The target is a bacterial response regulatory domain-containing protein.

Target sequence: MNNKSVLICEDDEGIIDIAQIVLSDKGYSVICLVNSYNIYSVIEAKKPDLLILDLWISGTSGEEITRTLKADSTKKHIPVIIMSAHKNGPAIAREAGAEGFLRKPFDINELEEIVEQFL

Starting nanobody, numbered sequentially along the chain: QVQLQESGGGLVQAGSSLRLACAATGSIFKNAVMGWYRQAPGKQRGMVAIIKAGGSTNYADSVKGRFTISRDNAKNTVYLQMNSLKPEDTATYYCHARYLDFEGPSNKKIHYWGQGTQVTVSS

The predicted pose of the binder on its target:
Amino acid sequence: MNNKSVLICEDDEGIIDIAQIVLSDKGYSVICLVNSYNIYSVIEAKKPDLLILDLWISGTSGEEITRTLKADSTKKHIPVIIMSAHKNGPAIAREAGAEGFLRKPFDINELEEIVEQFL
Amino acid sequence: QVQLQESGGGLVQAGSSLRLACAATGSIFKNAVMGWYRQAPGKQRGMVAIIKAGGSTNYADSVKGRFTISRDNAKNTVYLQMNSLKPEDTATYYCHARYLDFEGPSNKKIHYWGQGTQVTVSS
């Protein structure tokens, strides 16, 4: 029923597995990247409706990716949620221009609530 | 601090159209879910239409095909276009905003309501 897609950039298999289960149950398509080396080409090809980006991952940081997307007039409309355990994560997310923040560890309800705000 | 101010209500004949507007004073959060709710005398307040921060919309069955919610981020305003109005649409219409504030140690649900605008549809 749902034709919306979510791109998750995260290398933790447990987080990926939980996110796939929860979001697929809601009818979303889930695209998973375990690093960010090709993230811009994947965004261009797959045109995701929402991004969930770990702050610290191999390749470009979630902070830098967010700043790049929000500076691009053709991609700044895509909502970005930053994911992190870092105590400064919320401030980093806000200053980078992310629309949301998900603190690790999170429960299933927190993931559902923040995705449903945007989709 | 956000305040919501509705306008565009009034008394109209059945079959007419109205456009409600809800302007946010102060800063509007582009991250908010915006919506219109209505309450007739003796009824509970019910959802009419919502528009999510990413643009997805959802409507009550009773208004599908007749009402359209939209958002103008440049004006910090959400609209409800109401076509083919019926006497059953008579109610006070309330603007509503909801968002998750992530400034603190955990996300906090924030809700704002407008004061309401009366729509009366006569036969």
């Amino acid at each position: 029923m749902n034709n919306k897609s979510v791109l998750i950039c995260e290398d933790d298999e447990g987080i990926i597995d939980i996110a796939q289960i929860v979001l697929s149950d809601k009818g979303y398509s889930v695209i998973c990247l375990v690093n960010s080396y090709n993230i811009y080409s994947v965004i261009e090809a797959k045109k995701p409706d929402l991004l969930i980006l770990d702050l610290w991952i191999s390749g470009t940081s979630g902070e830098e990716i967010t700043r790049t997307l929000k500076a691009d007039s053709t991609k700044k409309h895509i909502p970005v949620i930053i994911m992190s355990a870092h105590k400064n994560g919320p401030a980093i997310a806000r200053e980078a221009g992310a629309e949301g923040f998900l603190r690790k560890p999170f429960d299933i309800n927190e993931l559902e609530e923040i995705v449903e705000q945007f989709l | 601090q956000v305040q919501l101010q509705e306008s565009g209500g009034g008394l109209v004949q059945a079959g007419s159209s109205l456009r409600l507007a809800c302007a946010a004073t102060g800063s509007i959060f582009k991250n908010a879910v915006m919506g219109w709710y209505r309450q007739a005398p003796g009824k509970q307040r019910g959802m009419v239409a919502i528009i999510k921060a990413g643009g997805s919309t959802n409507y009550a069955d009773s208004v599908k095909g007749r009402f359209t919610i939209s958002r103008d981020n440049a004006k910090n305003t959400v609209y409800l276009q109401m076509n083919s109005l019926k006497p059953e649409d008579t109610a006070t219409y309330y603007c509503h905003a909801r968002y998750l504030d992530f400034e603190g140690p955990s996300n906090k649900k924030i809700h704002y309501w407008g004061q309401g605008t009366q729509v009366t549809v006569s036969s």

All structures and binding outcomes here are computed predictions, not measurements.

## Round 1: P105D and N107T

Both swaps lie in the binder's CDR3 loop, where Pro105 grazes target Arg103 and Asn107 hydrogen-bonds to the backbone of target Phe101. Predicted affinity rises, and this becomes the best design so far.

Asp105 makes a backbone hydrogen bond to target Arg103. Thr107 has no steady partner, and binder Asn31 loses its bond to the backbone of target Glu99. Removing proline may let the loop settle more favorably, but neither swap is tested alone.

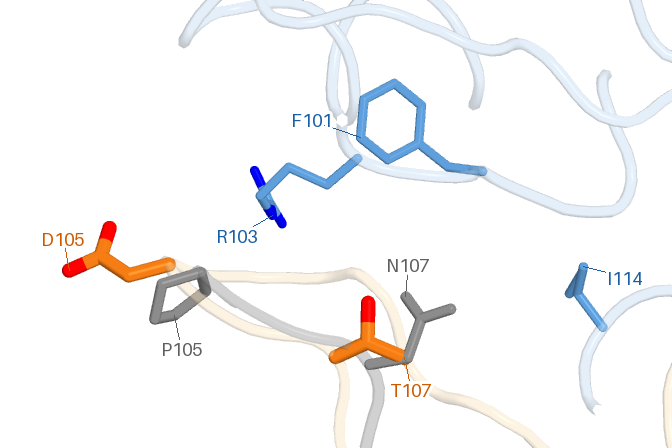
P105D and N107T near target Phe101, Arg103 and Ile114, with old side chains gray, new ones orange and target residues blue. Each close-up shows one of several predicted models, with close polar atoms joined by dashes; some don't hold up in repeat predictions, and the text doesn't count them.

## Round 2: K52Y and S56Y

In CDR2, Lys52 lies against target Glu116, Gln117 and Leu119 and hydrogen-bonds to the Glu116 backbone. Binder Ser56 bonds to the Leu119 backbone. The variant is predicted to bind far more weakly and is dropped.

No reliable bound arrangement emerges. Two bulky rings may crowd the end of the target's helix while removing polar bonds.

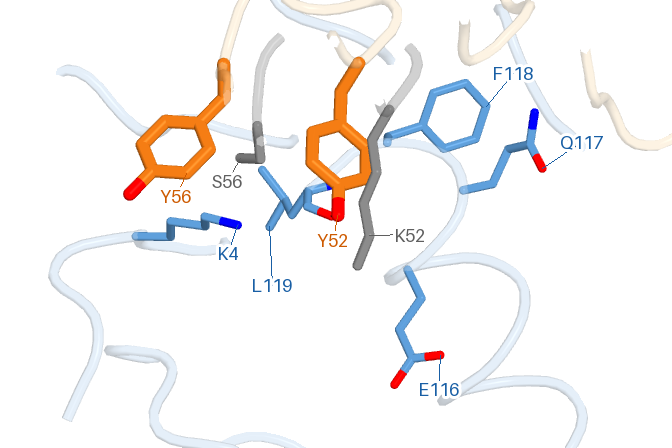
K52Y and S56Y with target Lys4 and Glu116 through Leu119.

## Round 3: F102Y and E103Q

In CDR3, Phe102 rests on target Pro90, Arg94, Gly100 and Phe101, while binder Glu103 forms a salt bridge with Arg94. Predicted affinity is essentially unchanged, and neither swap is kept.

Tyr102 retains that packing except against Arg94, and makes a backbone bond to target Arg103. Binder Gln103 hydrogen-bonds to Arg94 and the Pro90 backbone, and binder Thr107 replaces Asp105 in bonding to Arg103. Gains and losses may roughly cancel.

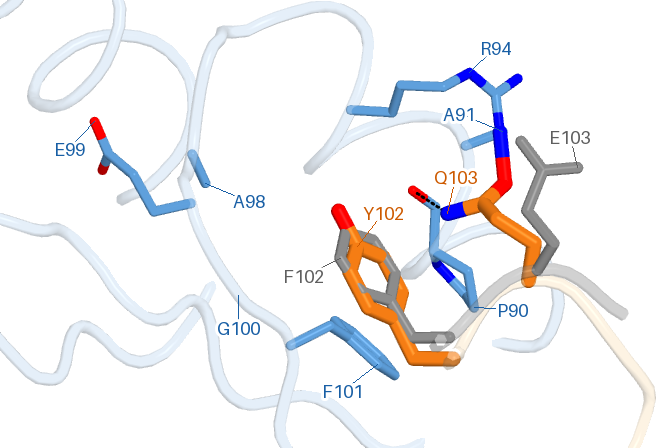
F102Y and E103Q among target residues including Pro90, Arg94 and Phe101.

## Round 4: F102L

Binder Phe102 spans target Pro90 and Arg94 on a helix and Gly100 and Phe101 on a strand. Leucine here is predicted to diminish binding greatly, so phenylalanine stays.

The variant cannot be placed on the target with confidence. Leucine is also hydrophobic, which suggests that the ring's size or flatness matters.

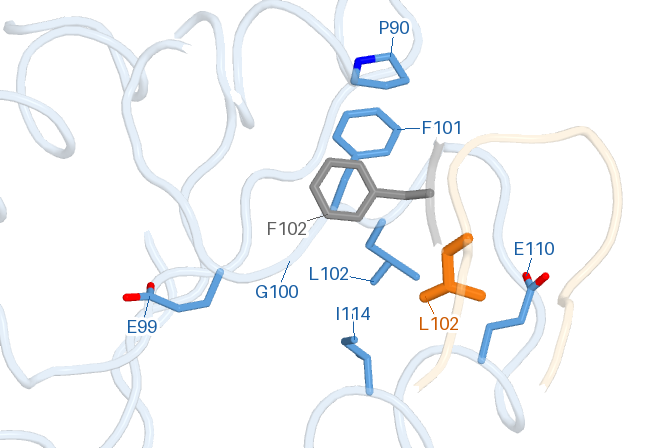
F102L with target residues including Pro90, Gly100 and Phe101.

## Round 5: Y99K and S106D

In CDR3, Tyr99 only brushes target Gln117, and Ser106 has similarly faint contact with target Arg103. The variant is predicted to bind more tightly, and both swaps carry forward.

Asp106 forms a salt bridge with Arg103, while Lys99 remains peripheral. Binder Phe102 adds contact with target Ala93 and a backbone bond to Arg94, and binder Asn31 regains its bond to target Glu99. The new charge pair is a plausible cause, though a contribution from Y99K cannot be excluded.

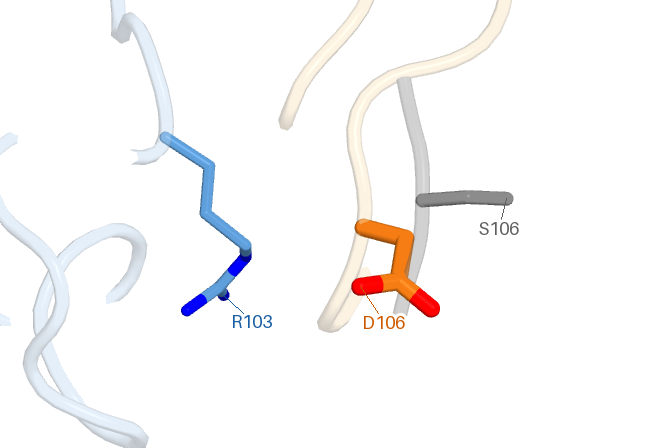
S106D beside target Arg103.

## Round 6: F102M and K109R

Binder Phe102 now covers target Pro90, Ala93, Arg94 and Glu99 through Phe101. Further along CDR3, Lys109 pairs with target Glu113. Predicted affinity falls, and the best design so far stands.

Arg109 preserves the salt bridge, but Met102 reaches only Arg94, Gly100 and Phe101. Binder Glu103 also loses its backbone bond to Arg94. A flexible chain probably covers this patch less well than a ring, although the swaps are not separated.

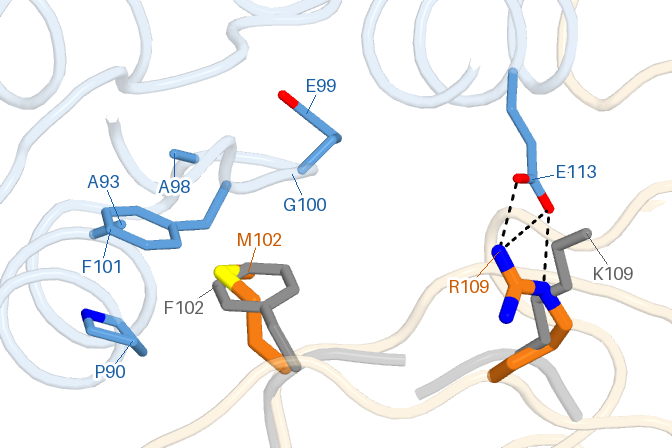
F102M and K109R with target residues including Pro90, Phe101 and Glu113.

## Round 7: L100I

Leu100 in CDR3 sits against Glu113 and Ile114 on a target helix and makes a backbone bond to target Gln117. The swap is predicted to boost binding and joins the best design so far.

Ile100 has the same partners, while binder Thr107 now leans on target Phe101. Branching closer to the backbone may steady the loop, but the contacts at position 100 do not themselves explain the gain.

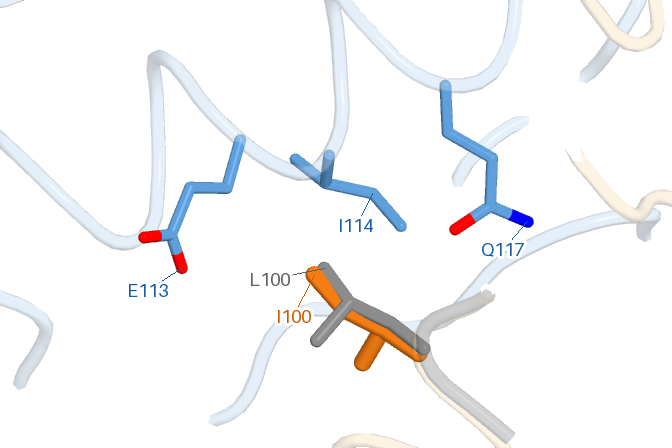
L100I against target Glu113, Ile114 and Gln117.

## Round 8: F102Y

This swap adds a hydroxyl to binder Phe102, which lies between the target's Pro90 helix and Phe101 strand. The variant is predicted to bind more weakly and is set aside.

Tyr102 gains a hydrogen bond to the backbone of target Ala98 but loses contact with Glu99. The binder's Asp106 salt bridge and Thr107 packing also disappear. Accommodating the hydroxyl may shift the loop, costing contacts that were not yet present in round 3.

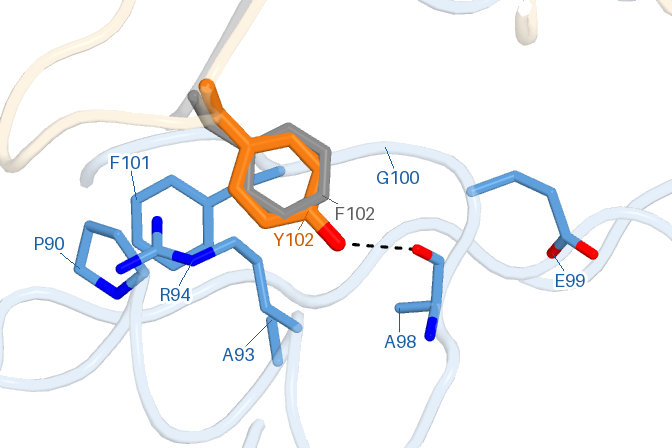
F102Y with target residues including Pro90, Ala98 and Glu99.

## Round 9: F102W and E103Q

Binder Phe102 occupies the same helix and strand patch, and both it and binder Glu103 make backbone bonds to target Arg94. With these swaps, predicted affinity falls, so neither is retained.

Trp102 keeps all of phenylalanine's partners, but Gln103 hardly reaches Arg94. Binder Gly104 loses its backbone bond to Arg94, and Thr107 leaves target Phe101. The larger ring may displace the neighboring loop, though E103Q could also be responsible.

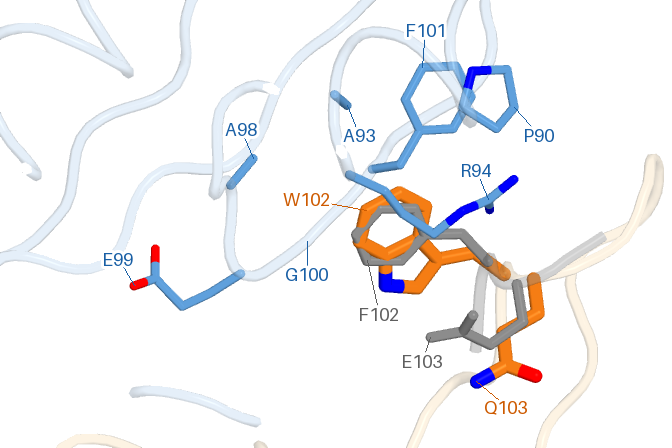
F102W and E103Q near target residues including Ala93, Arg94 and Phe101.

## Round 10: S56Q and K99R

Ser56 in CDR2 now skims target Lys4 and Leu119, and Lys99 in CDR3 lightly touches target Gln117. The pair is predicted to diminish binding and is discarded.

Gln56 settles against Leu119, while Arg99 stays at the margin. These contacts offer no clear reason for the decline.

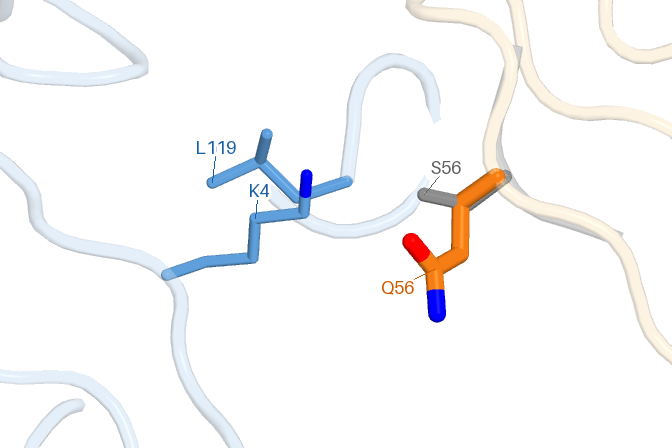
S56Q with target Lys4 and Leu119.

## Round 11: K52L and F102R

Binder Lys52 forms a salt bridge with target Glu116 and bonds to the backbones of Glu116 and Leu119. Binder Phe102 covers the patch around target Gly100. Predicted affinity falls steeply, and both swaps are rejected.

There is no trustworthy pose to inspect. Leucine cannot supply lysine's polar bonds, and arginine brings charge to a site that held a nonpolar ring, so either could be damaging.

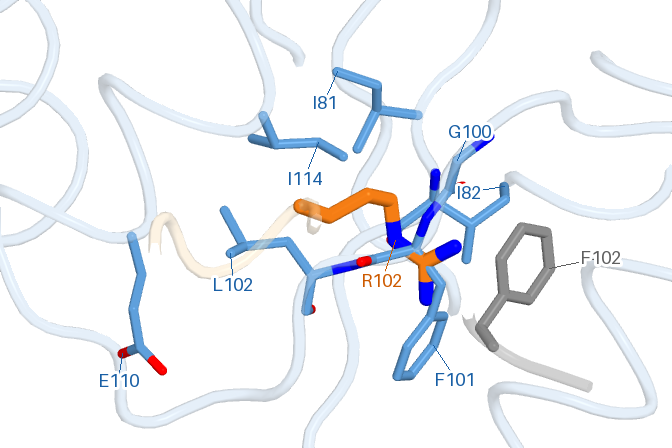
F102R laid onto the earlier design's pose, with target residues including Ile81, Ile82 and Phe101.

## Round 12: G54R and T107R

Gly54 in CDR2 shares a backbone-to-backbone hydrogen bond with target Phe118, and Thr107 in CDR3 rests on target Phe101. The variant is predicted to bind more weakly, leaving the best design so far unchanged.

Arg54 keeps the backbone bond, pairs with target Glu99 and contacts His77, Pro79 and Phe118. Arg107 forms salt bridges with target Glu110 and Glu113. However, binder Lys52 loses its Gln117 packing and its bond to the Glu116 backbone, and binder Asp105 lets go of target Arg103. The added salt bridges may not repay the disturbance to existing contacts.

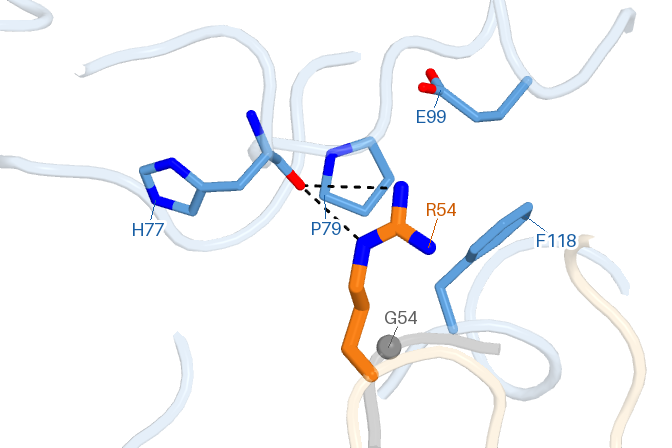
G54R with target His77, Pro79, Glu99 and Phe118.

## Round 13: G54V

Binder Gly54, the backbone partner of target Phe118, now changes alone. Predicted affinity falls, and glycine stays.

Val54 touches target Pro79 but lacks the backbone bond. Binder Ala53 loses both its backbone bond to target Gln117 and its packing against Phe118. Glycine probably permits a close-fitting turn that larger residues disturb, which would also fit round 12.

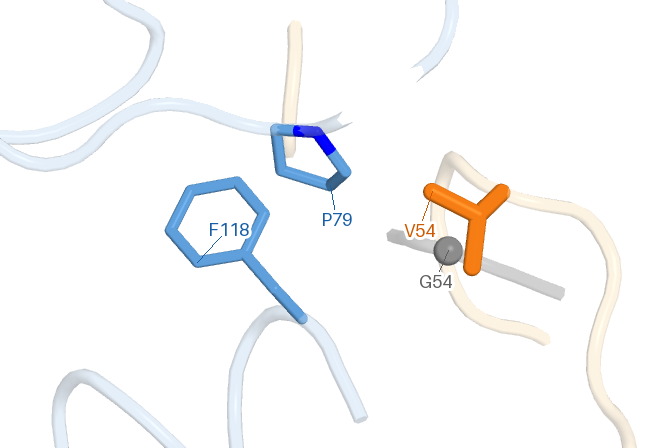
G54V beside target Pro79 and Phe118.

## Round 14: F102L

The swap from round 4 returns with Lys99, Ile100 and Asp106 in the binder, where Phe102 covers its patch and makes a backbone bond to target Arg94. The variant is predicted to bind far more weakly and is not kept.

This time a pose emerges. Binder Leu102 retains most of the packing but loses target Glu99 and the Arg94 bond, and binder Glu103 and Asp105 lose their backbone bonds too. The ring may therefore help position the whole loop tip.

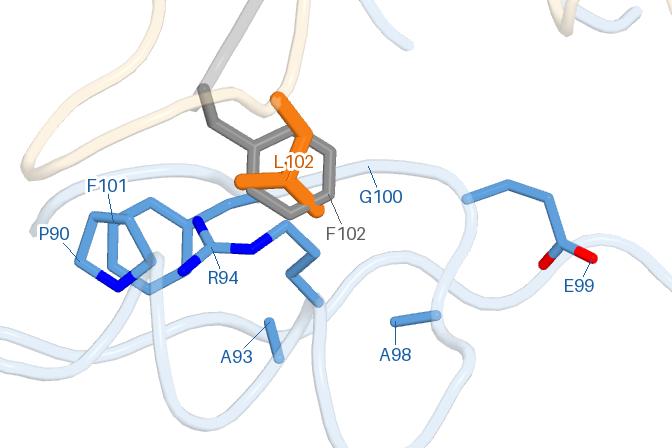
F102L among target residues including Ala93, Arg94 and Glu99.

## Round 15: F102D

Aspartate replaces binder Phe102, whose contacts run from target Pro90 to Phe101. The swap is predicted to diminish binding severely and is dropped.

No dependable complex is obtained. A short, charged side chain likely leaves the patch uncovered and is costly to remove from water.

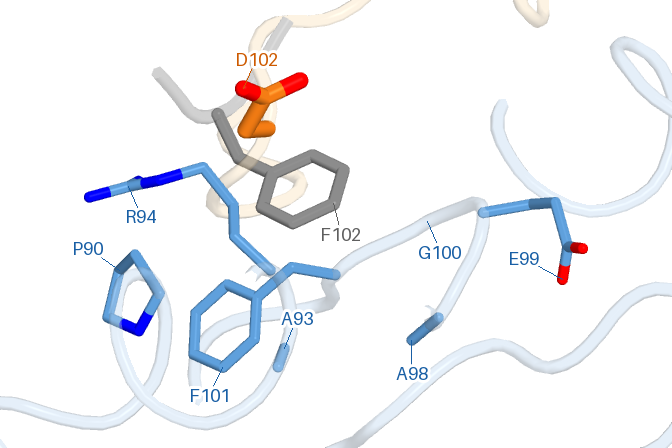
F102D laid onto the earlier design's pose, with target residues including Pro90, Arg94 and Phe101.

## Final design

The overall best is the round 7 design, carrying Y99K, L100I, P105D, S106D and N107T. It is predicted to bind far more tightly than the start, with a confidently modelled interface.

Final sequence: QVQLQESGGGLVQAGSSLRLACAATGSIFKNAVMGWYRQAPGKQRGMVAIIKAGGSTNYADSVKGRFTISRDNAKNTVYLQMNSLKPEDTATYYCHARKIDFEGDDTKKIHYWGQGTQVTVSS

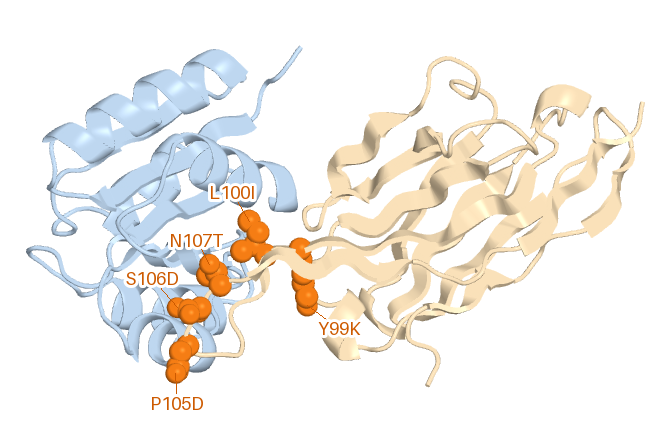
The final complex, with the target pale blue, the binder pale orange and side chains that differ from the start as orange spheres.

## What this target wants

The predictions favor phenylalanine at binder position 102, across the target's Pro90 helix and Phe101 strand. Around it, they favor isoleucine at 100 against target Glu113 and Ile114, backbone bonds from positions 102 to 105 to target Arg94 and Arg103, and aspartate at 106 facing Arg103. Lysine at 109 complements target Glu113. Of the retained swaps, only L100I is tested alone.

At the target's C-terminal end, the favored design keeps binder Lys52 for its polar bonds and small Ala53 and Gly54 for backbone pairing. In CDR1, Asn31 and Val33 contact target Gln117 but are never varied.

The predictions argue most strongly against leucine or aspartate at 102, and no other replacement tried there brings a gain. They also disfavor the bulkier CDR2 variants, and swaps that add contacts at the expense of the existing backbone bonds.